A minibinder against a DUF3108 domain-containing protein

The target, a DUF3108 domain-containing protein from a Marinimicrobia bacterium, had the sequence MNGIGTYHARFKARTNPALDRLYKLRDQVDIWMDETDLFTHQLKKNIREGNYHKKVLTTIHYDASLAIINSDTVEITGLVRDPYSLFYYLRTLPLNVGQLMEFTSFENKKSIFFKLAVTGRETVKTRAGNFNCLVVRPFRQGKTLFKNEGDMQVWFSDDERHLPIQIQIKMKFGSMHLKLKEIINQKAG

The starting design, a 66-residue minibinder, had the sequence MAGHLTLFEQAFFYALGYDPNDEESREIEKKLKKAFKFLKKAKKKLGDDDDEGVFDFEHTIELEKN

In silico complex, binder last:
């Protein structure tokens, strides 16, 4: 990517076939993150949620301390990580039960600051197999792990890969569950 | 700005970055509530009493050269 070494990751989300007849969701996010510290270089989004369609391009210009989001210019400070880059960054860290860490995510033209606790282990059944997982619980700065407006959990495989096996976000008006269906590894071309 | 976020990203922001004094936070919450109300209605129409949406995801990692 312009002489800069990057990892490219792609995240897709979709409604299941039965629900598609009533509400079709097909979101795709492409992320280019720095090969060394996995900070964000570029995001491309193709948002397709029912009748709503939107393409978003975010490019981070670290030399100018700016993010360009479509036609908007936003000032940044230092290295930033979007939520997807942050998930991949977490995969590189030693994750031990009882650990409490602090992170910043770049989202919605802002940096948000939150804490992350490694709370335990459990086995998760998926269509891709059964995984022994570390349970990771991010939560708002100034809040506790216990129930608030949102409750997020991430299950990383309990091995050196730290694959994001499952993500759950519980809200008072509904829950979002994302389970790993497939990992597609692509060779450098 | 909420239009630049996927449903997952809206949920992520709601869980970790919600600020009731922030107009964008309130707009994201409104959109999430509307989406989940719609999803619940659709699931009930299909005979499923559970209001959870199921999202499949996949990811790839590749190193790119210029």
């Amino acid at each position: 990517m312009n002489g800069i070494g990057t990892y490219h990751a792609r995240f897709k989300a979709r409604t299941n076939p039965a629900l598609d007849r009533l509400y079709k969701l097909r979101d795709q996010v492409d992320i280019w993150m720095d090969e060394t510290d996995l900070f964000t270089h570029q995001l491309k989004k193709n948002i397709r949620e029912g009748n709503y369609h939107k393409k978003v391009l975010t490019t981070i210009h670290y030399d100018a301390s700016l993010a360009i989001i479509n036609s908007d210019t936003v000032e940044i400070t230092g290295l930033v990580r979007d939520p997807y880059s942050l998930f991949y960054y977490l995969r590189t860290l030693p994750l031990n039960v009882g650990q409490l860490m602090e992170f910043t995510s770049f989202e919605n033209k802002k940096s948000i600051f939150f804490k992350l606790a490694v709370t335990g282990r459990e086995t998760v059944k998926t269509r891709a197999g059964n995984f022994n997982c570390l349970v990771v619980r991010p939560f708002r700065q100034g809040k506790t792990l216990f129930k608030n407006e949102g409750d997020m959990q991430v299950w990383f495989s309990d091995d050196e890969r730290h694959l994001p096996i499952q993500i759950q976000i519980k809200m008072k008006f509904g829950s979002m569950h994302l389970k790993l269906k497939e990992i597609i590894n692509q060779k450098a071309g | 700005m909420a239009g630049h976020l996927t449903l997952f990203e809206q949920a992520f922001f709601y869980a970790l970055g919600y600020d009731p004094n922030d107009e964008e936070s309130r707009e994201i919450e409104k959109k999430l509530k509307k989406a989940f109300k719609f999803l619940k209605k659709a699931k009930k129409k299909l005979g499923d009493d559970d209001d959870e949406g199921v999202f499949d995801f996949e990811h790839t990692i590749e190193l790119e050269k210029n």

The site was built largely of strands, with short helices and loops alongside. The binder's first helix lay against target residues including Tyr84, Phe114, Met152 and Ile169. Its second helix met target Leu22, Tyr23 and Phe173, and its single strand ran beside target His177. No binder was made or tested, and all structures and outcomes were computed. Every mutation was in the binder, and each candidate was built from, and compared with, the best design so far.

Following F55Q+F57R, the target was predicted to be bound less well than by the starting design. On the binder's strand, Phe55 had made a backbone hydrogen bond with target His177, and Phe57 had packed against target Leu178. Both replacements only grazed the target. Polar side chains may have suited this stretch poorly, though neither mutation was tried alone.

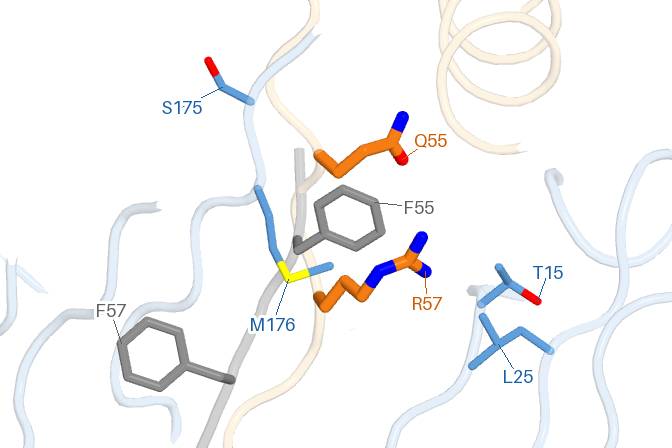
F55Q+F57R near target Thr15, Leu25, Ser175 and Met176, with the old binder overlaid on the new pose; old side chains are gray, new ones orange and target residues blue. Each close-up shows one of several predicted models, with close polar atoms joined by dashes; the discussion ignores those that don't recur across predictions.

As a variant of the starting design, F36L+E64D was predicted to be about equally effective. In the second helix, Leu36 kept contact with target Phe173 and Gly174 but lost Met171, Ser175 and Met176. Binder Leu32 picked up target Met171, perhaps compensating. Near the binder's C-terminus, Asp64 traded packing on target His8 for backbone bonding with target Thr6.

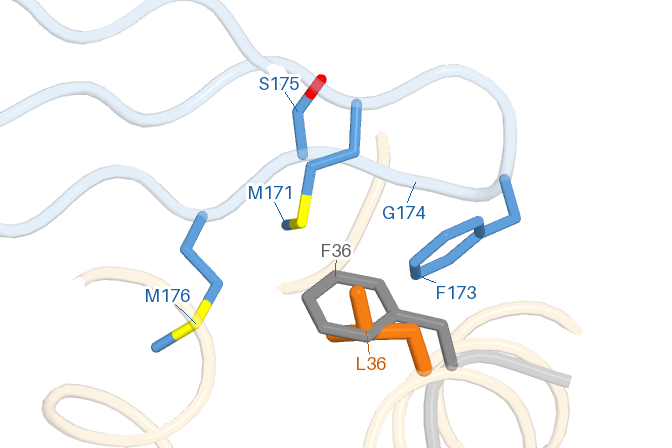
F36L near target Met171, Phe173, Gly174 and Met176.

For E64R, the predicted affinity showed no real departure from the starting design. Arg64 bonded to target His8 backbone to backbone, while bringing its positive charge near target Arg10. The two effects may have cancelled, or this side chain may have mattered little.

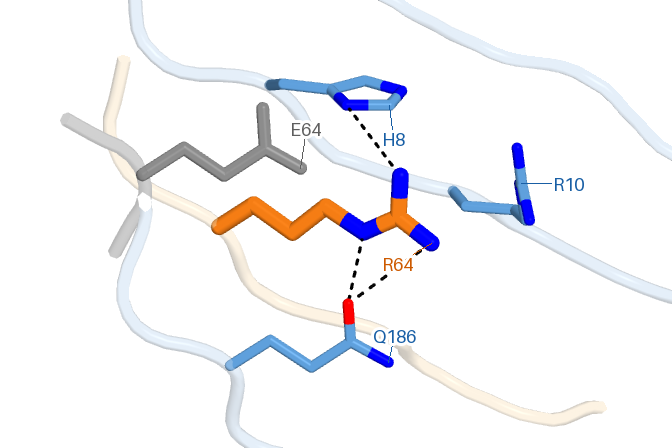
E64R near target His8, Arg10 and Gln186, with the old binder overlaid on the new pose.

Per the model, F57V+E64A probably did not alter affinity. Val57 kept the packing on target Leu178, added target Ala13 and Arg14, and made backbone bonds with target His177 and Lys179. Ala64 paired with the backbone of target His8. Valine is nonpolar and favors strands, which may explain why it could replace phenylalanine.

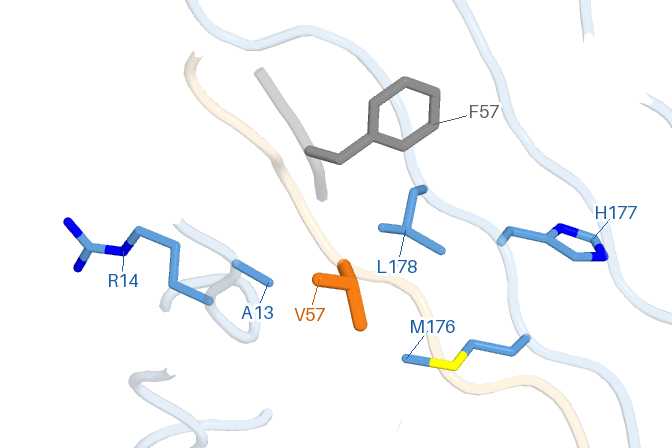
F57V near target Ala13, Arg14, His177 and Leu178, with the old binder overlaid on the new pose.

In the F8V variant, the modelled binding was about as strong as in the starting design. Phe8, in the first helix, had filled a hydrophobic pocket of target Tyr84, Phe87, Ile167, Ile169, Met176 and Leu178. Valine reached only Met176 and Leu178. Binder His4 and His59 gained contacts elsewhere, but it was unclear why so much lost packing cost so little.

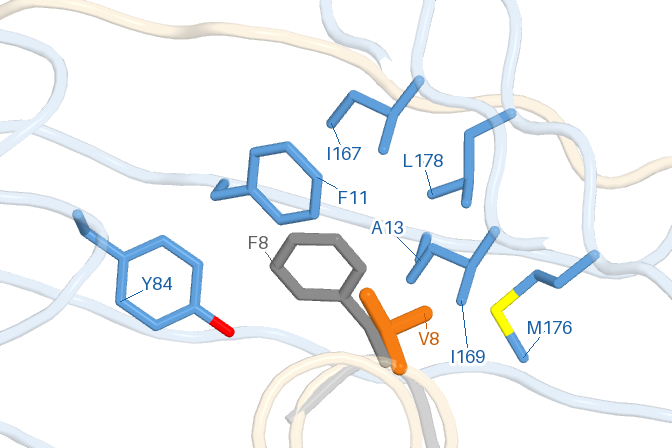
F8V near target Tyr84, Ile167, Ile169, Met176 and Leu178.

With K31R+L46I, the predicted interaction was reinforced, and this candidate became the best design so far. Both mutations lay in the second helix. Lys31 had no steady contact, and Arg31 only brushed target Tyr52. Ile46 retained leucine's packing on target Ala18 and Leu22 but lost Leu19. These contacts did not explain the gain, and neither mutation could be credited alone.

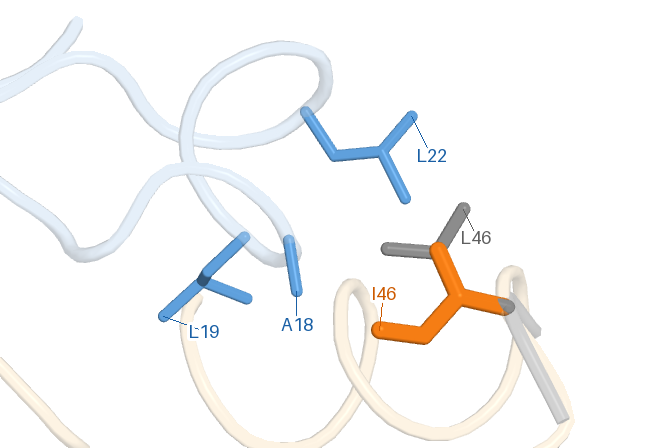
L46I near target Ala18, Leu19 and Leu22.

Following L39R+I61Y, the target was expected to be bound less well than by the best design so far. In the second helix, Arg39 left target Tyr23 for Leu19. On the strand, Ile61 had packed against target Pro164 and Leu180 and made backbone bonds with target Glu182 and Ile184. Tyr61 gave these up to lie against target Tyr88 and hydrogen-bond with Arg91. The lost strand pairing, or a charge beside nonpolar surface, could have been responsible.

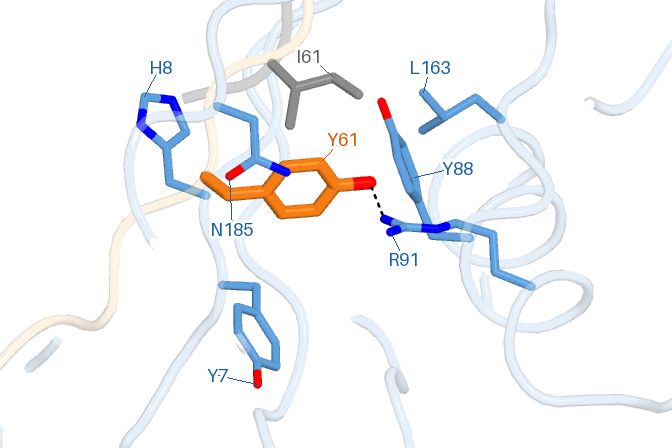
I61Y near target Tyr7, Tyr88 and Arg91, with the old binder overlaid on the new pose.

The F36Q+E58G candidate was a weaker predicted binder than the best design so far. Gln36 packed only on target Phe173 and Gly174. On the strand, Gly58 lost glutamate's salt bridge to target Arg127 and its packing on Lys181, and its backbone partner shifted from target Arg14 to Lys12. Leu36 had been tolerated with similarly reduced contacts, so glutamine's polarity or the change at position 58 seemed likelier causes than lost bulk at 36.

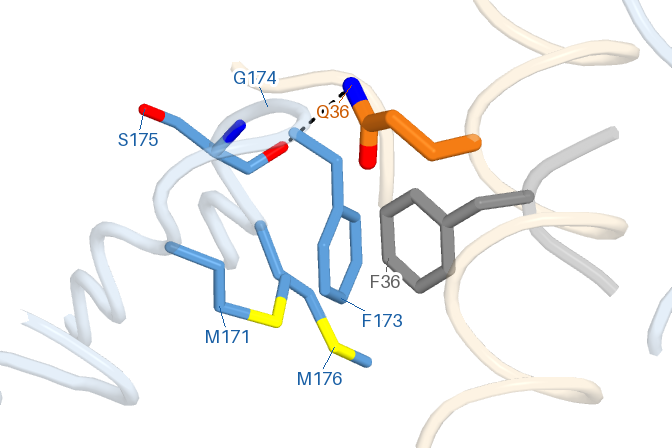
F36Q near target Met171, Phe173, Gly174 and Ser175.

For G17A, predicted affinity was essentially level with the best design so far. In the loop after the first helix, glycine had hardly reached target Ile112 and Arg140. Alanine's methyl group settled against Ile112, apparently too small an addition to matter.

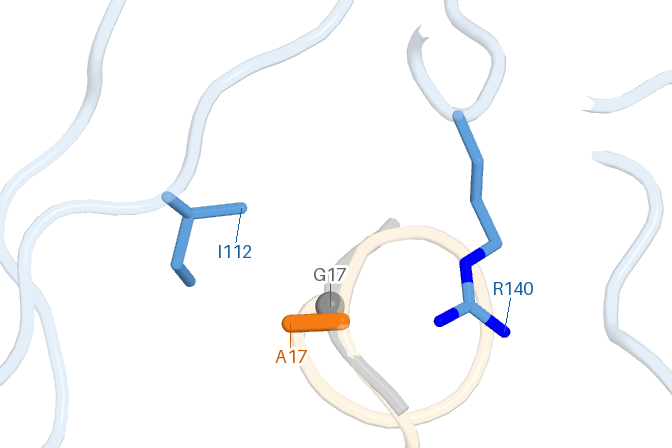
G17A near target Ile112 and Arg140.

Per the model, H59F probably boosted affinity, and it joined K31R+L46I in the best design so far. His59, on the strand, had packed against target Phe11, Leu178, Lys179 and Leu180. Phenylalanine kept this packing and the backbone pairing with target Lys179 and Lys181, and added packing on target Pro164 and Ile165. It gave up histidine's side-chain hydrogen bonds, which suggested that this largely hydrophobic pocket preferred a nonpolar ring.

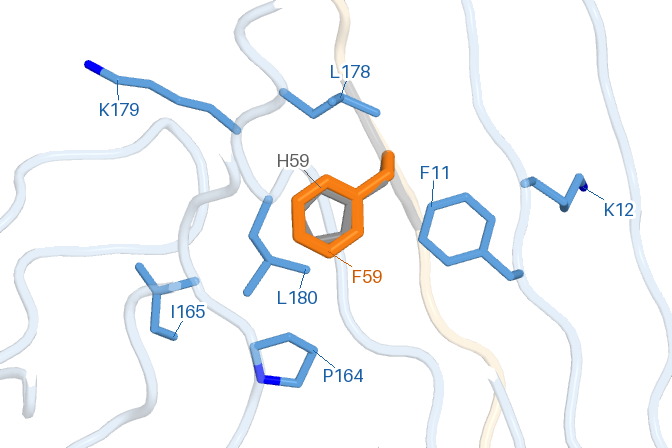
H59F near target Phe11, Pro164, Ile165, Leu178 and Leu180.

In the V54F variant, the computed binding was weaker than in the best design so far. At the start of the binder's strand, both valine and phenylalanine packed on target His177, so the larger ring found no new partner. The contacts left the decline unexplained, though valine's preference for strands may have contributed.

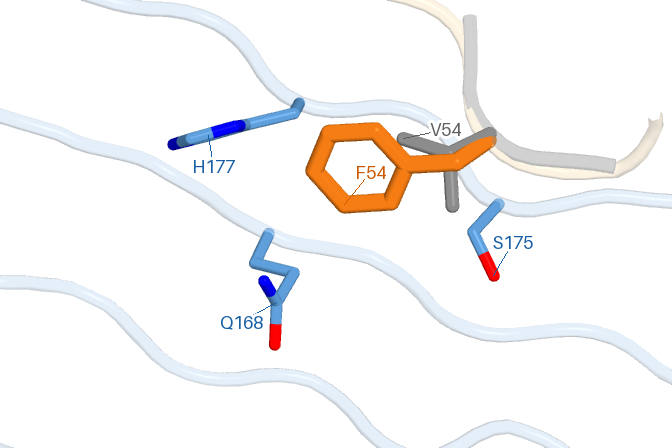
V54F near target Gln168, Ser175 and His177.

With I46M, the predicted interaction was largely undisturbed. Met46 packed against target Ala18 and Leu22 and regained Leu19, which the original leucine had also touched. That extra nonpolar contact brought no evident benefit, and Ile46 stayed.

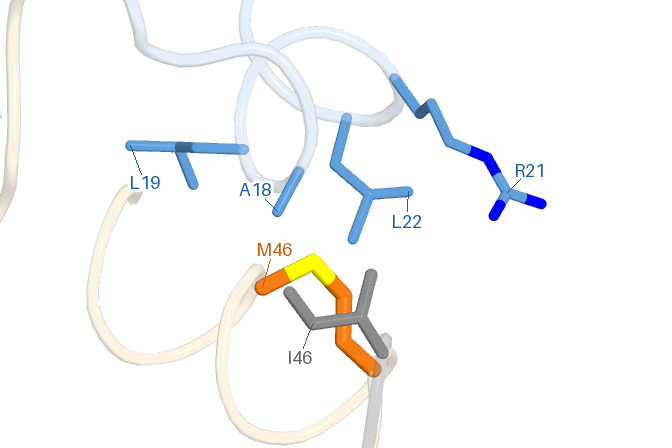
I46M near target Ala18, Leu19 and Leu22.

Following N66T, the target was predicted to be bound about as well as by the best design so far. The terminal Asn66 had only skimmed target Gly189, whereas threonine hydrogen-bonded to target Thr6 through backbone and side chain. Binder Leu63 meanwhile lost its backbone bond with target Gln186, possibly offsetting the gain.

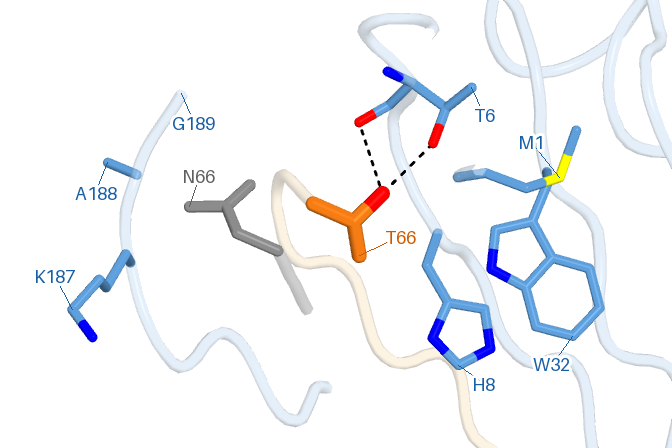
N66T near target Thr6, His8 and Gly189.

As a variant of the best design so far, A11R+Y14A was predicted to be a far weaker binder. In the first helix, Ala11 had fitted against target Ile169 and Met171. Arginine kept these contacts and bonded to the Ile169 backbone, but placed a long, charged side chain among hydrophobic ones. Tyr14 had hydrogen-bonded to target Asn148 and packed on Glu149, Gly150, Met171 and Phe173, while Ala14 met only target Leu145. Binder Phe8 also lost target Tyr84, Ile167 and Ile169. The helix appeared to have been unseated, by either mutation or both.

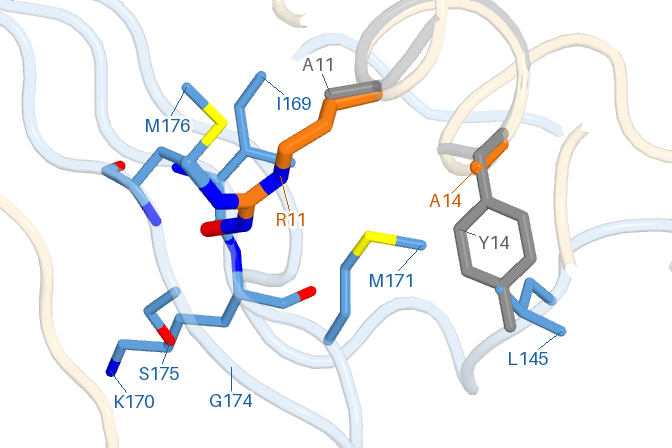
A11R+Y14A near target Leu145, Ile169, Met171 and Met176.

For H4N, predicted affinity scarcely departed from the best design so far. In the binder's N-terminal loop, Asn4 kept histidine's backbone bond to target Lys45 and its packing on Val56. It added hydrogen bonds to target Lys54 and Asn108, which may have been worth little more than the bonds to water they replaced.

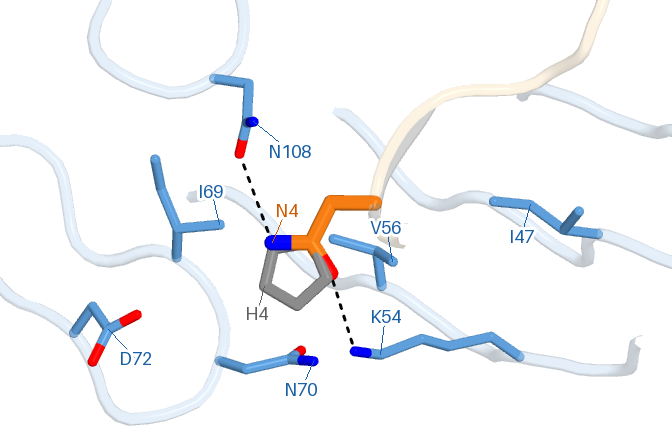
H4N near target Lys54, Val56 and Asn108.

Per the model, H4N+G53D probably left affinity unchanged. Asn4 again bonded to target Lys54, this time without Asn108. Just before the binder's strand, Asp53 preserved glycine's backbone bond with target Ser175, and its carboxylate found no partner on the target.

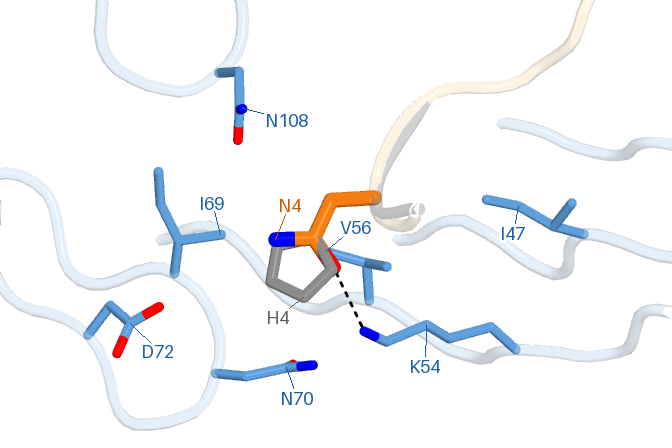
H4N, from H4N+G53D, near target Lys54, Val56 and Asn108.

In the H4Y+G53Q variant, modelled binding was about as strong as in the best design so far. Tyr4 spread across target Lys54, Val56, Ile69 and Asn70 and hydrogen-bonded to Asp72, while Gln53 kept the bond with target Ser175. Both positions held their backbone bonds in every variant, which may explain their tolerance.

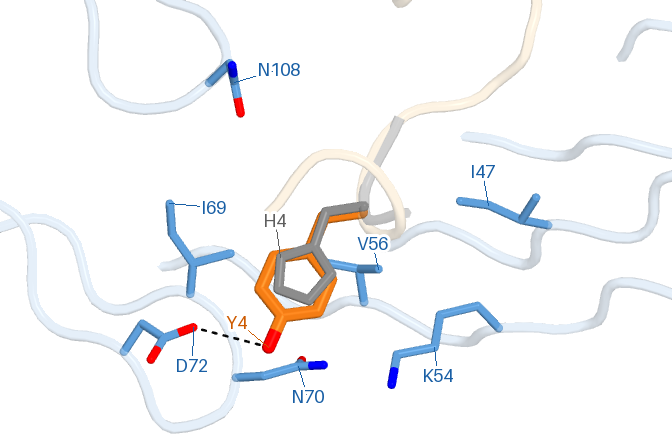
H4Y near target Lys54, Val56, Ile69, Asn70 and Asp72.

With K43R, the predicted interaction was essentially undisturbed. At this second-helix position, lysine and arginine carried the same charge and both made only glancing contact with target Leu19.

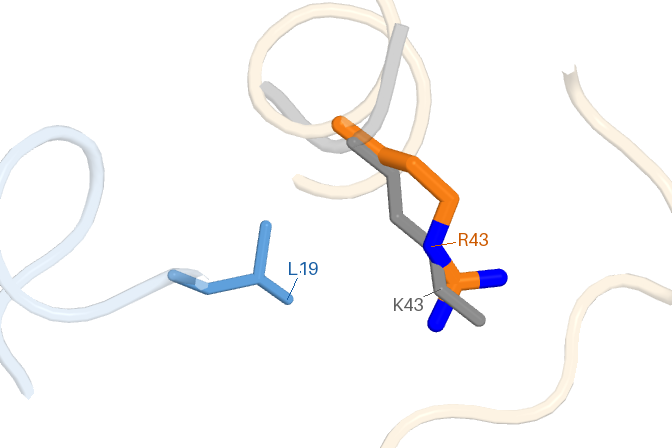
K43R near target Leu19.

The best design overall carried K31R+L46I+H59F. It was predicted to bind far better than the starting design, with a confidently modelled interface, and had the sequence MAGHLTLFEQAFFYALGYDPNDEESREIEKRLKKAFKFLKKAKKKIGDDDDEGVFDFEFTIELEKN

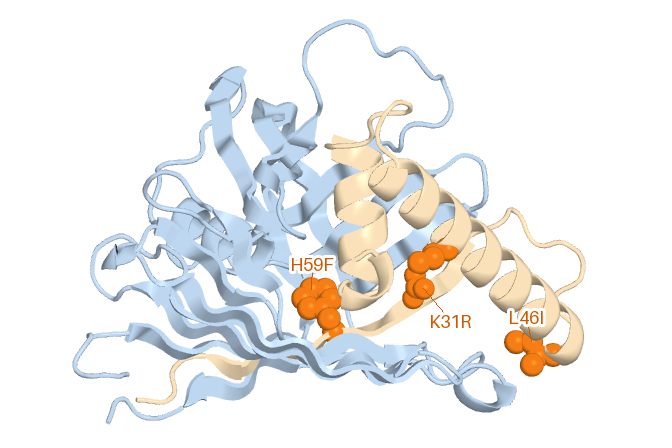
The final complex, with the target in pale blue, the binder in pale orange and the side chains that differ from the start as orange spheres.

The predictions favored a binder whose strand paired with the target's backbone on both sides, along target His8 to Asn16 and Ser175 to Gln186. The clearest side-chain preference was for phenylalanine over histidine at binder position 59, against target Phe11, Pro164, Ile165 and Leu180. Comparisons involving paired mutations also supported keeping Phe55, a nonpolar residue at 57, Glu58 beside target Arg127, and Ile61. In the binder's helices they supported a small Ala11 against target Ile169, an aromatic Tyr14 near target Asn148, and nonpolar residues at 36 and 39. Arg31 and Ile46 were favored as a pair, for reasons that remained unclear.

The changes to avoid were phenylalanine at binder position 54, polar or charged replacements paired with other losses along the strand, and above all the combination of arginine at 11 with removal of the ring at 14. Binder positions 4, 8, 17, 43, 53, 64 and 66 tolerated the substitutions tried, and extra contacts at the binder's ends brought no predicted gain.